The target was (4S)-4-hydroxy-5-phosphonooxypentane-2,3-dione isomerase.

Target sequence: MFAVVVTLNFDPATEDEFMPLMRENVRATFHNEPGCHQFDLCTDPDRPGEVFLYETYEDAAAFQTHLKTPHFLAFDAAVQHLVTGRDVRTFVNVSAHPNPNAATQ

Starting nanobody (VHH), numbered sequentially along the chain: DVQLVESGGGLVQPGGSLRLSCAASGFTFSDNVMGWFRQAPGKEREFIGAISADTSDTFYAVSEKGRFTISRDNSKNTLYLQMNSLRPEDTAVYYCAALDIDLETQTPIYYWGQGTLVTVSS

Co-folded model of the target and the binder:
């Protein structure tokens, strides 16, 4: 399991342009990449112009595959003029702890 | 240094076809996703489509689906755009692009060509 943590900043006045592009990136990643296991898009109304992404992949190679997909190029190129800040951190060791109270289904 | 050089643009009549080429050098072409973009006068640069490094996957803008085909030849470090059934509204400067990743920062690096002009007119 390989984790990727991303913070993206954008001008809050451009939210109506930025957010649909970001949602499509999330959808396209799940649709086209079996190596992507989790892709959470987080926002907070007290911090407009900020999105936080928590992503997990099978391994580092699956993340490199994600960065080299046609849909990622389409997304990244479309938002490049909107993004004012970007921070990416990767983690090779993930200790996942399933919730012991999760319903059996 | 990384270079992308588009060619094959020119004047074509409506209903005609053109094939654009993009010659790449200065990087490992077969490791990079490649894309085509265009910019019409007075408009923003518009995504056309992209193709994966191993050629197995393509992604097209909805508006161009079915008329344009992206291909690549990794043995020649060349990207192609086949354009069919051309219309006056396809008149634009066409750009190829490569996306690379800075492995230290995990951030995108873009390489753009100079563009080739396509004019669709009677």
């Amino acid at each position: 399991m390989f984790a990727v943590v991303v913070t993206l900043n954008f001008d809050p006045a451009t939210e109506d342009e930025f957010m649909p592009l970001m949602r499509e990136n999330v959808r396209a990643t799940f649709h086209n990449e079996p190596g992507c296991h989790q892709f959470d898009l987080c926002t907070d109304p007290d911090r407009p112009g900020e999105v936080f992404l928590y992503e997990t992949y099978e391994d580092a190679a699956a993340f490199q595959t994600h960065l080299k997909t046609p849909h990622f190029l389409a997304f990244d190129a479309a938002v490049q003029h909107l993004v004012t800040g970007r921070d990416v951190r990767t983690f090779v060791n993930v200790s996942a702890h399933p919730n012991p109270n999760a319903a059996t289904q | 240094d990384v270079q992308l050089v588009e060619s094959g643009g020119g004047l074509v009549q409506p209903g005609g076809s053109l094939r654009l080429s993009c010659a790449a050098s200065g990087f490992t072409f077969s490791d990079n996703v490649m894309g085509w973009f265009r910019q019409a006068p007075g408009k923003e640069r518009e995504f056309i489509g992209a193709i994966s490094a191993d050629t197995s996957d393509t992604f097209y803008a909805v508006s161009e689906k079915g008329r344009f085909t992206i291909s690549r030849d990794n043995s020649k470090n060349t990207l192609y755009l086949q354009m069919n059934s051309l219309r006056p509204e396809d008149t634009a400067v066409y750009y190829c692009a490569a996306l690379d990743i800075d492995l230290e920062t995990q951030t995108p690096i873009y390489y753009w060509g100079q563009g080739t002009l396509v004019t669709v007119s009677s």

All structures, and all judgements of whether binding rose, fell or held, were computed rather than measured.

## Variant 1: Q106L

The substitution was Q106L, in CDR3, and the predicted hold on the target was neither tighter nor looser. Gln106 had rested against target Phe63 and Val88 and hydrogen-bonded to target Gln64. Leucine kept both nonpolar contacts but could not make the bond, apparently an even trade. The starting design remained the current lead.

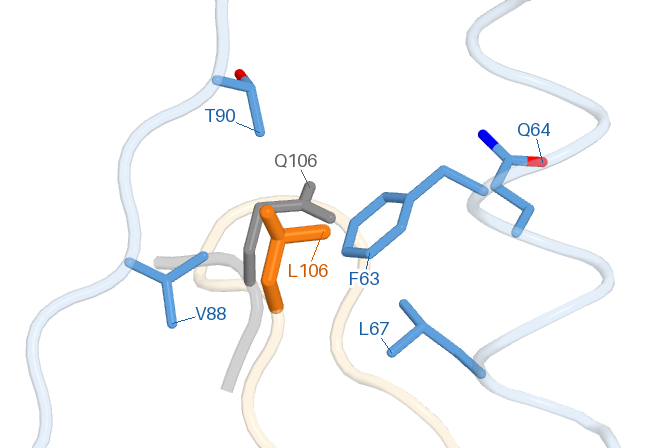
Q106L beside target Phe63, Gln64 and Val88, with the old side chain in gray, the new one in orange and target residues in blue. Dashes in these pictures mark polar contacts in a single prediction; the text goes by what most predictions agree on, which may be fewer bonds.

## Variant 2: D57M

For predicted binding, D57M in CDR2 was inconsequential. Asp57 had lain against target Pro70, and the longer, uncharged methionine reached target Thr69 as well. That extra contact brought no evident benefit, and the substitution was not kept.

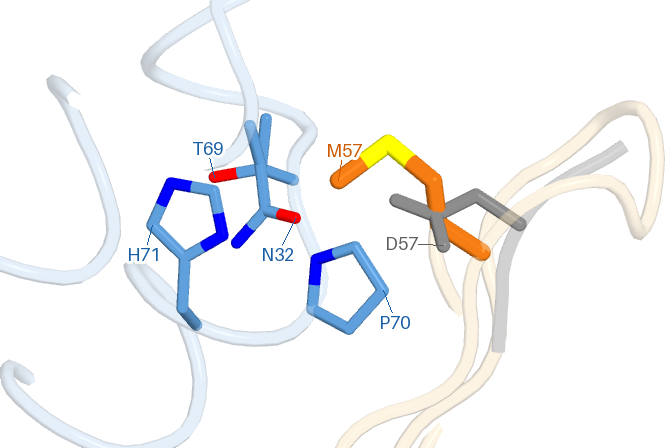
D57M with target Asn32, Thr69, Pro70 and His71.

## Variant 3: G35Y

The computed outcome of G35Y, in CDR1, was a large loss in engagement of the target. Gly35 had only grazed target Leu73, and with tyrosine there the binder could not be placed reliably. Glycine has no side chain, so an aromatic ring may simply have had no room. The starting design stayed.

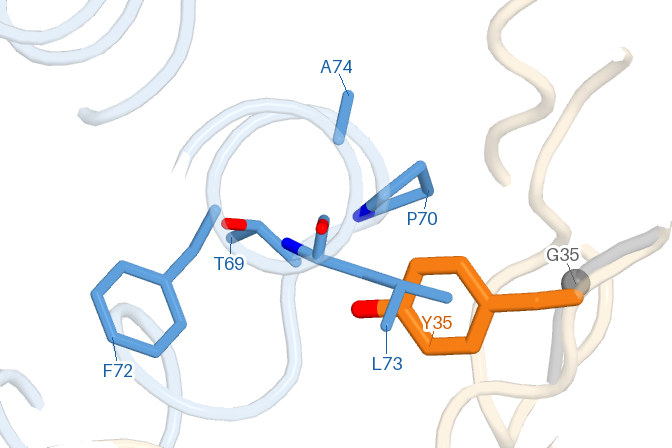
G35Y laid onto the earlier design's pose, near target Pro70, Leu73 and Ala74.

## Variant 4: G35R/L103K

Carrying G35R/L103K, the binder was expected to attach far less firmly. Gly35 in CDR1 had made a marginal contact with target Leu73, as had Leu103 in CDR3 with target Gln64. The variant, with two long, positively charged side chains, gave no dependable pose and was dropped. Crowding at position 35 would fit the tyrosine result, but the two substitutions were not separated.

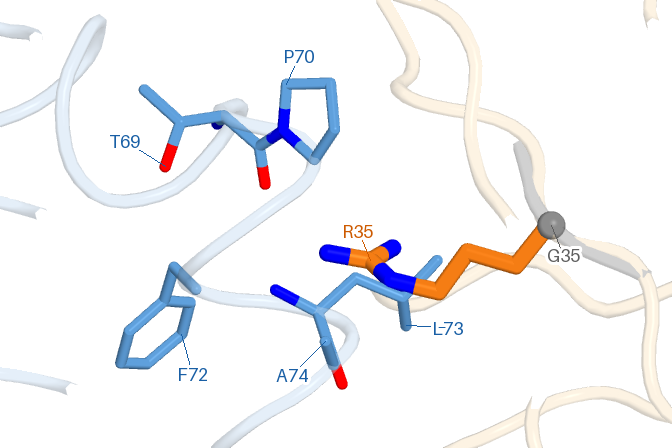
G35R superimposed on the earlier design's pose, near target Pro70, Leu73 and Ala74.

## Variant 5: T55G/Q106L

With T55G/Q106L, the modelled hold on the target stayed about the same. Position 55 in CDR2 had no lasting contact as either threonine or glycine. Leu106 again met target Phe63 and Val88 without the hydrogen bond to Gln64, while the binder's Asp57 came away from target Pro70. The current lead did not change.

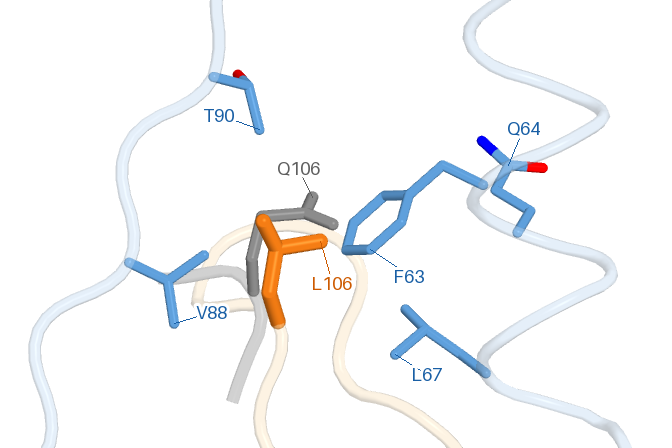
Q106L with target Phe63, Gln64, Leu67 and Val88.

## Variant 6: D31E/V33N

For predicted binding, the CDR1 pair D31E/V33N was harmful. Val33 had nestled against target Lys68, Pro70 and Leu73, whereas asparagine made only a hydrogen bond to the Lys68 backbone. The binder's Glu31 lost the faint contact that Asp31 had with that lysine. Giving up valine's nonpolar packing seemed the likelier cause, although neither substitution was tested alone. Both were discarded.

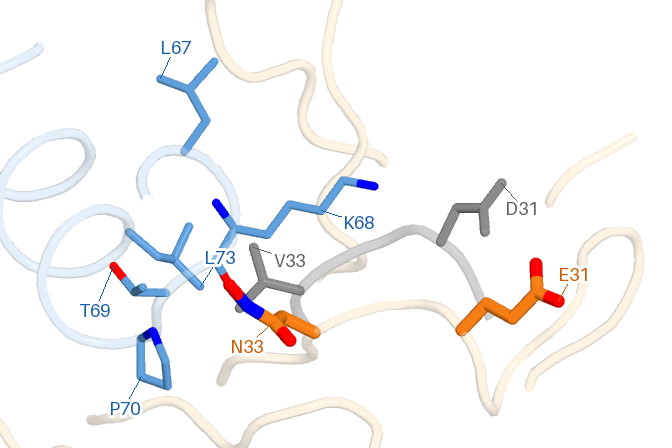
D31E/V33N with target Lys68, Pro70 and Leu73.

## Variant 7: D31Y

The outcome of D31Y, in CDR1, was a predicted improvement in engagement. Asp31 had brushed target Lys68, but tyrosine made no consistent contact, so its own interactions did not explain the gain.

The binder's pose shifted, however. Its Asp100 formed a salt bridge with target Lys68, its Ile101 reached target Leu73, and its Phe59 met target Ala28. In exchange, binder Val33 left target Lys68, binder Pro108 left target Phe72, and binder Gln106 lost its hydrogen bond to target Gln64. This variant became the current lead.

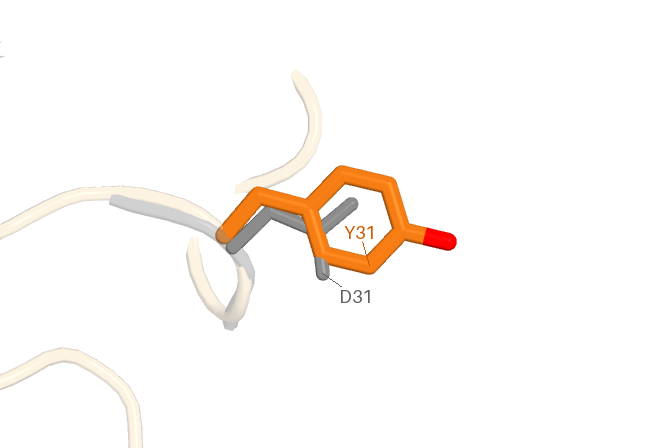
D31Y with the old binder laid onto the new pose and no target residue near enough to be drawn.

## Variant 8: D100R

Carrying D100R in CDR3, the binder was predicted to attach more firmly. Reversing the charge removed the salt bridge to target Lys68, and arginine only skimmed target Leu73. Nearby, binder Leu99, Ile101 and Tyr110 gained contacts with target Ala77, Phe72 and Leu73, respectively, while binder Phe37, Phe59 and Leu103 lost theirs with target Ala77, Ala74 and Lys68.

Seating CDR3 against nonpolar helical residues may have been worth more than the salt bridge, since water competes well for charged groups. The current lead now carried D31Y/D100R.

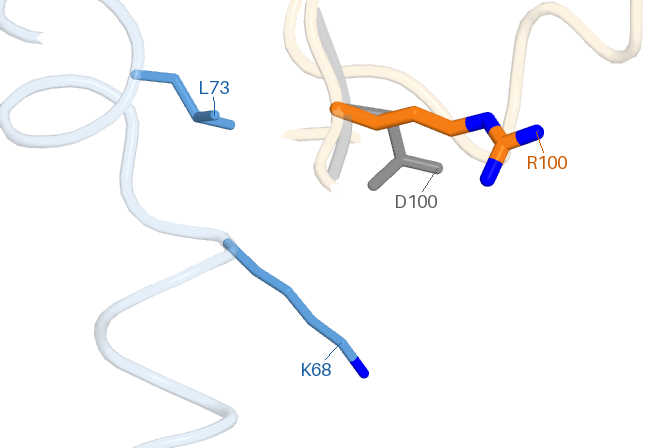
D100R with target Lys68 and Leu73.

## Variant 9: D57F/Q106L

The substitutions were D57F/Q106L, and the computed hold on the target was tighter. In CDR2, Asp57 had touched only target Pro70, while phenylalanine spread across Pro70, His71 and Ala74. In CDR3, Gln106 no longer had a stable contact, whereas leucine lay against target Phe63 and Val88 and made a backbone hydrogen bond to Arg86.

Elsewhere, framework Phe47 gained target Ala77 and Ala78, and binder Phe59 exchanged target Glu24 for Leu21. Binder Glu44 moved away from the like charge of target Glu17, and binder Ala50 left target Pro70.

Broader nonpolar packing plausibly helped. Q106L had been neutral alone, but that was before the pose shifted, so neither substitution could take sole credit. Both joined the current lead.

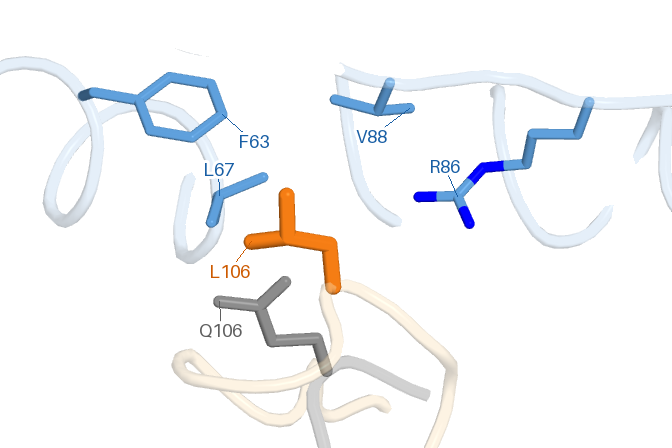
Q106L with target Phe63, Leu67, Arg86 and Val88.

## Variant 10: Y110L

For modelled binding, Y110L in CDR3 was very harmful. Tyr110 had hydrogen-bonded to target Gln80, which leucine, shorter and lacking a hydroxyl, scarcely reached. The backbone bond from binder Leu106 to target Arg86 also disappeared, suggesting that the tyrosine helped position the loop. Tyr110 was retained.

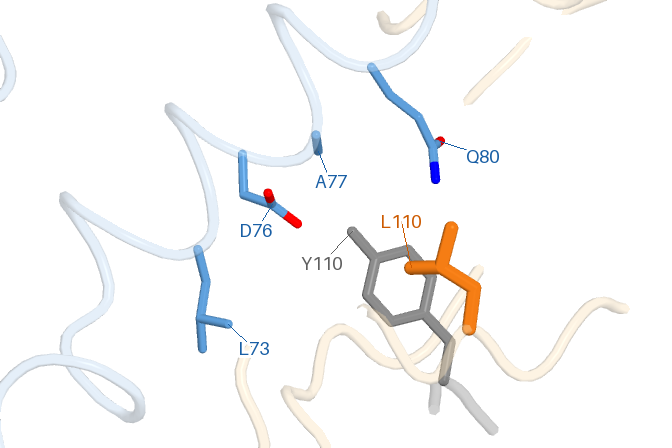
Y110L with target Leu73, Asp76, Ala77 and Gln80.

## Variant 11: S52T

The predicted outcome of S52T, in CDR2, was a large loss of engagement. Ser52 had sat against target Pro70, and the threonine variant yielded no trustworthy pose. Threonine keeps the hydroxyl but adds a methyl group close to the backbone, which may have been too much beside the rigid proline ring. Serine stayed.

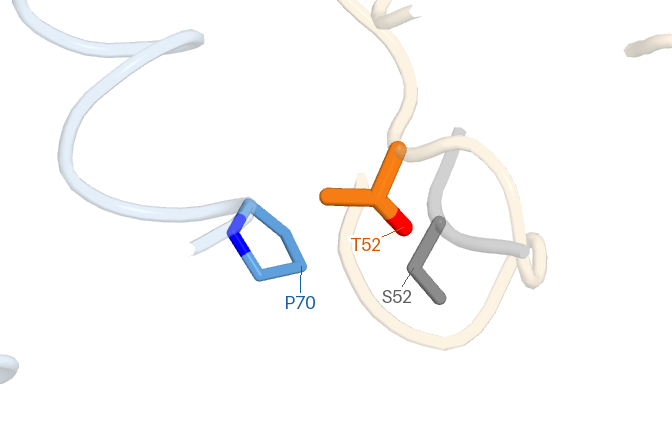
S52T with target Pro70.

## Variant 12: L103I

With L103I in CDR3, the binder was expected to attach about as firmly as the current lead. Leu103 had contacted target Gln64 and Leu67, and isoleucine, the same size but branched differently, kept only Gln64. Reaching target Leu67 from here therefore appeared dispensable. The substitution was not adopted.

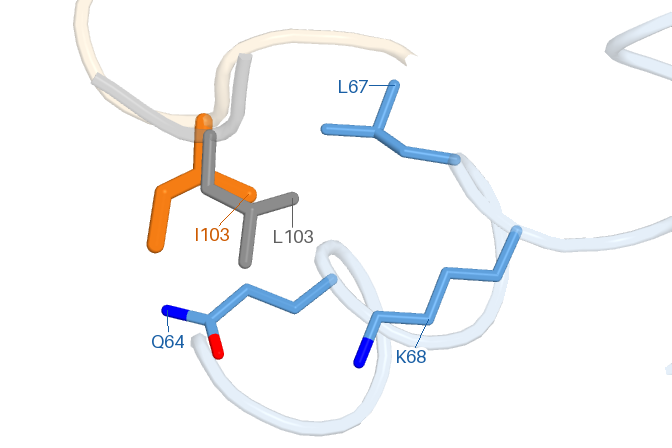
L103I with target Gln64, Leu67 and Lys68.

## Variant 13: L103D

The substitution L103D left the predicted hold far looser. Aspartate traded leucine's contacts with target Gln64 and Leu67 for a salt bridge to Lys68. Binder Ile101 lost target Phe72, and binder Leu106 lost both target Phe63 and its backbone bond to Arg86. New contacts from binder Phe37, Leu106 and Pro108 to target Ala77, Gln64 and Asp76, respectively, did not compensate.

The short acidic side chain may have drawn CDR3 out of place in reaching the lysine. Leu103 was kept.

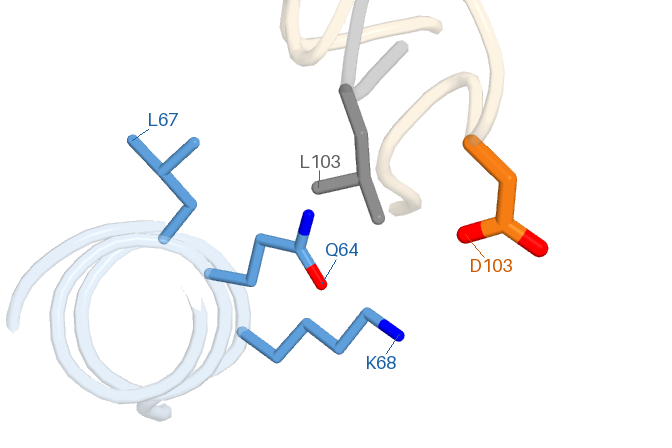
L103D with target Gln64, Leu67 and Lys68.

## Variant 14: L103E

For computed binding, L103E made little difference, and the current lead stood. Glutamate formed a salt bridge to target Lys68, as aspartate had, but stayed against target Gln64 and left the other binder residues' contacts intact. Its extra methylene probably let it reach the lysine without disturbing the loop. Even so, the charge pair offered no net advantage over leucine.

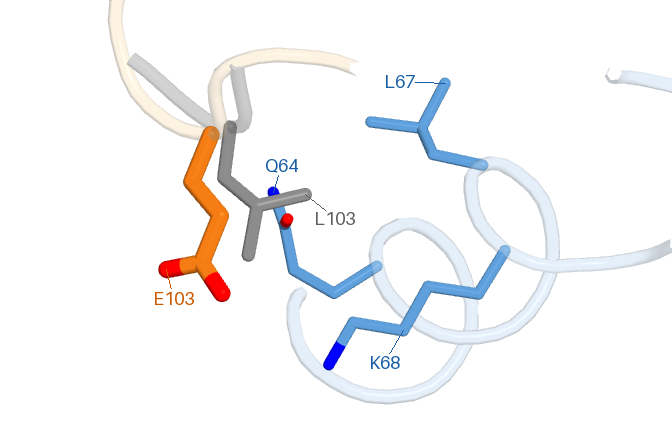
L103E with target Gln64, Leu67 and Lys68.

## Variant 15: L103H

The outcome of L103H was essentially no change in predicted engagement. Histidine lost target Leu67 and made only glancing contact with Gln64. This supported the inference that position 103's own contacts mattered less than its effect on the rest of CDR3. Histidine was not carried forward.

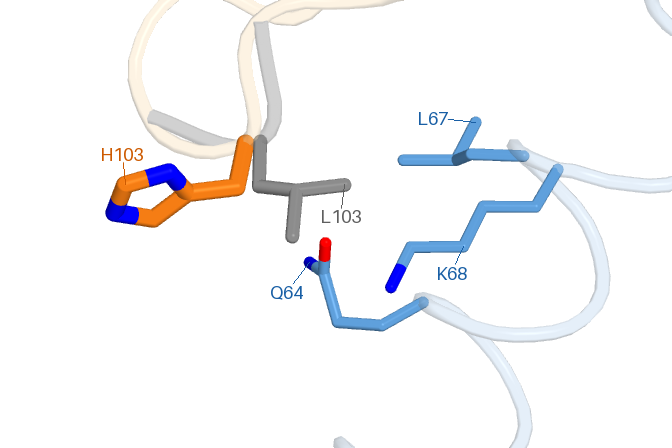
L103H with target Gln64, Leu67 and Lys68.

## Variant 16: I101L/L106D

Carrying I101L/L106D in CDR3, the binder was predicted to attach much less firmly. Ile101 had fitted against target Leu67, Phe72 and Leu73, while leucine touched Leu67 and Lys68. Binder Asp106 gave up target Phe63, Val88 and the backbone bond to Arg86, instead hydrogen-bonding to Gln64 and touching Leu67.

Binder Phe37 and Pro108 gained contacts, but binder Phe57, Phe59 and Leu103 lost target Ala74, Ala78 and Gln64, respectively. Both substitutions removed packing against a target phenylalanine, so either could have been responsible. Neither was kept.

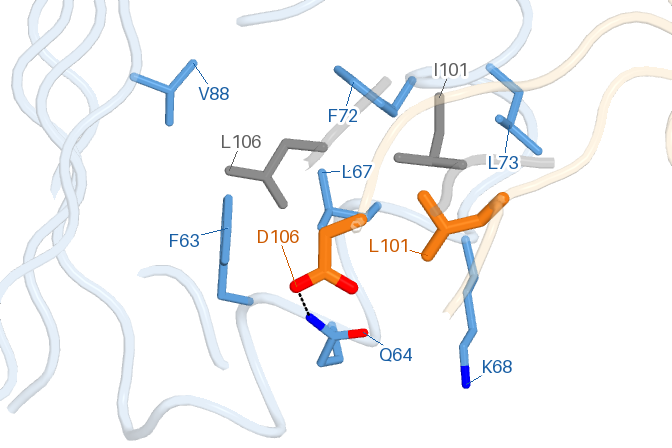
I101L/L106D with target Phe63, Leu67, Phe72, Leu73 and Val88.

## Variant 17: Y110M

With Y110M, the modelled hold on the target was much looser. Methionine lay along target Asp76, Ala77 and Gln80 but lacked tyrosine's hydrogen bond to Gln80. Binder Phe47 lost target Ala77 and Ala78, and binder Phe57 exchanged target His71 for Asn32. Binder Ala50 returned to target Pro70, and binder Glu44 again neared the like-charged target Glu17.

Together with Y110L, this suggested that aliphatic packing could not replace tyrosine's ring and hydroxyl. The variant was set aside.

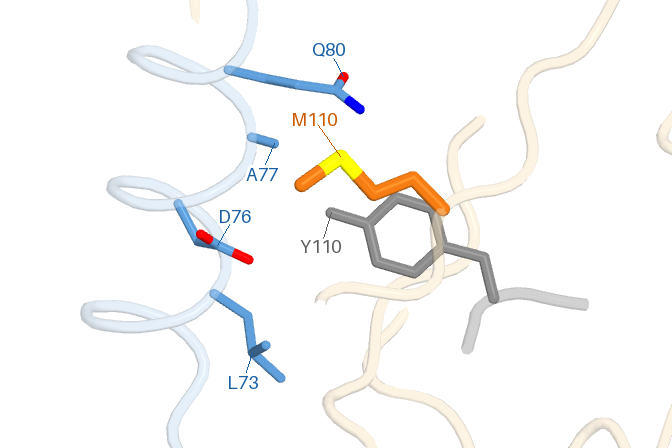
Y110M with target Leu73, Asp76, Ala77 and Gln80.

## Variant 18: V33L

For predicted binding, V33L in CDR1 was very harmful. Leucine touched target Pro70 and Leu73 just as valine had, but CDR3 rearranged. Binder Ile101 lost target Phe72 and Leu73, binder Leu103 lost target Leu67, and both met target Lys68 instead. Framework Phe37 gained target Ala77. The larger side chain may have crowded Ile101 off its nonpolar patch, and valine was retained.

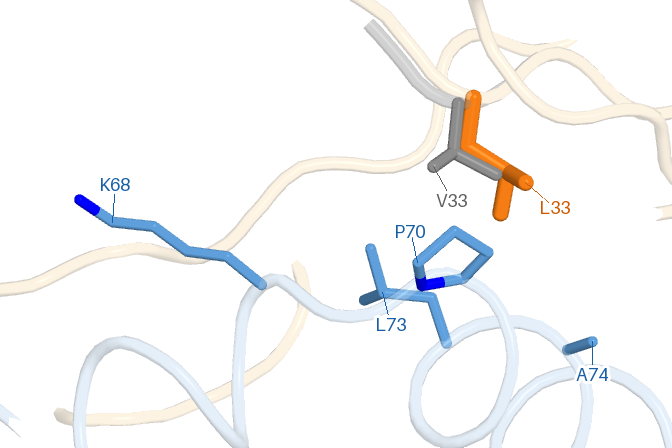
V33L with target Lys68, Pro70, Leu73 and Ala74.

## Variant 19: L99I

The computed outcome of L99I, in CDR3, was a large loss of engagement. Leu99 had rested on target Leu73, and with isoleucine no convincing pose emerged. Branching nearer the backbone might have distorted the base of the loop, but there were no contacts to confirm this. The current lead was unchanged.

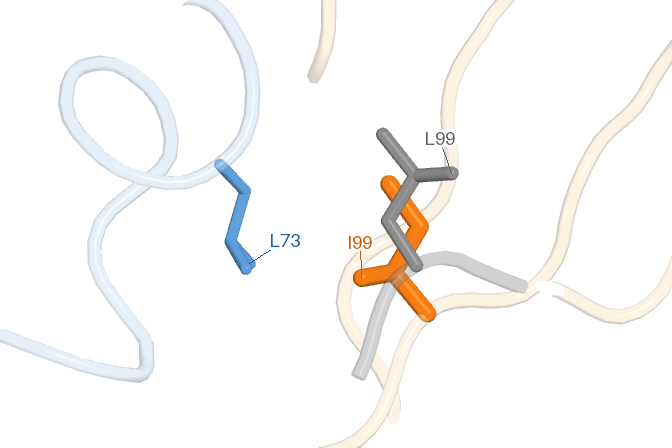
L99I with target Leu73.

## The best design and what the target favored

The best design was variant 9, carrying D31Y/D57F/D100R/Q106L. It was predicted to bind far better than the start, and its interface was modelled with confidence.

Final sequence: DVQLVESGGGLVQPGGSLRLSCAASGFTFSYNVMGWFRQAPGKEREFIGAISADTSFTFYAVSEKGRFTISRDNSKNTLYLQMNSLRPEDTAVYYCAALRIDLETLTPIYYWGQGTLVTVSS

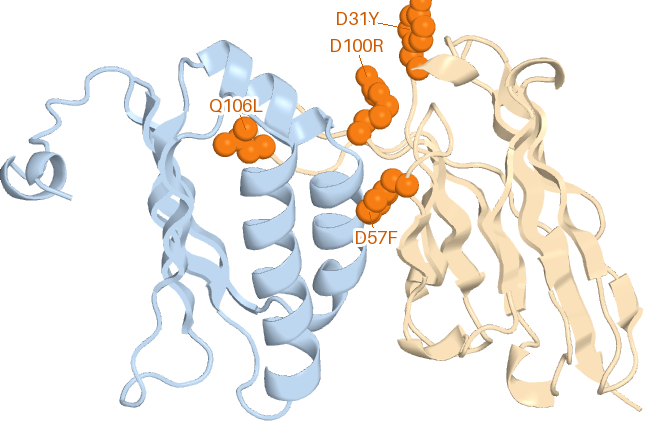
The whole final complex, with the target in pale blue, the binder in pale orange and side chains that differ from the start as orange spheres.

The predictions favored a largely nonpolar binder face over the target's helical surface from Phe63 to Gln80. Aromatic rings at binder positions 47, 57 and 59 together covered target Leu21, Pro70, His71, Ala74, Ala77 and Ala78. The binder's aliphatic Val33, Leu99 and Ile101 converged on target Leu73, and its small Ser52 fitted beside target Pro70. Binder Leu106 extended the packing to target Phe63 and Val88, with a backbone bond to Arg86, while binder Tyr110 supplied the hydrogen bond to target Gln80. Tyr31 and Arg100 were also favored in the binder, apparently through their effects on other residues.

The predictions argued against added bulk at binder positions 33, 35 and 52, altered branching at 99, and leucine or methionine at 110. Polar replacements at 33 and 106 also fared poorly, though each was tested only in a pair. Position 103 accepted every replacement tried except aspartate. Overall, keeping CDR3 seated on the nonpolar surface appeared to matter more for predicted binding than a salt bridge to target Lys68.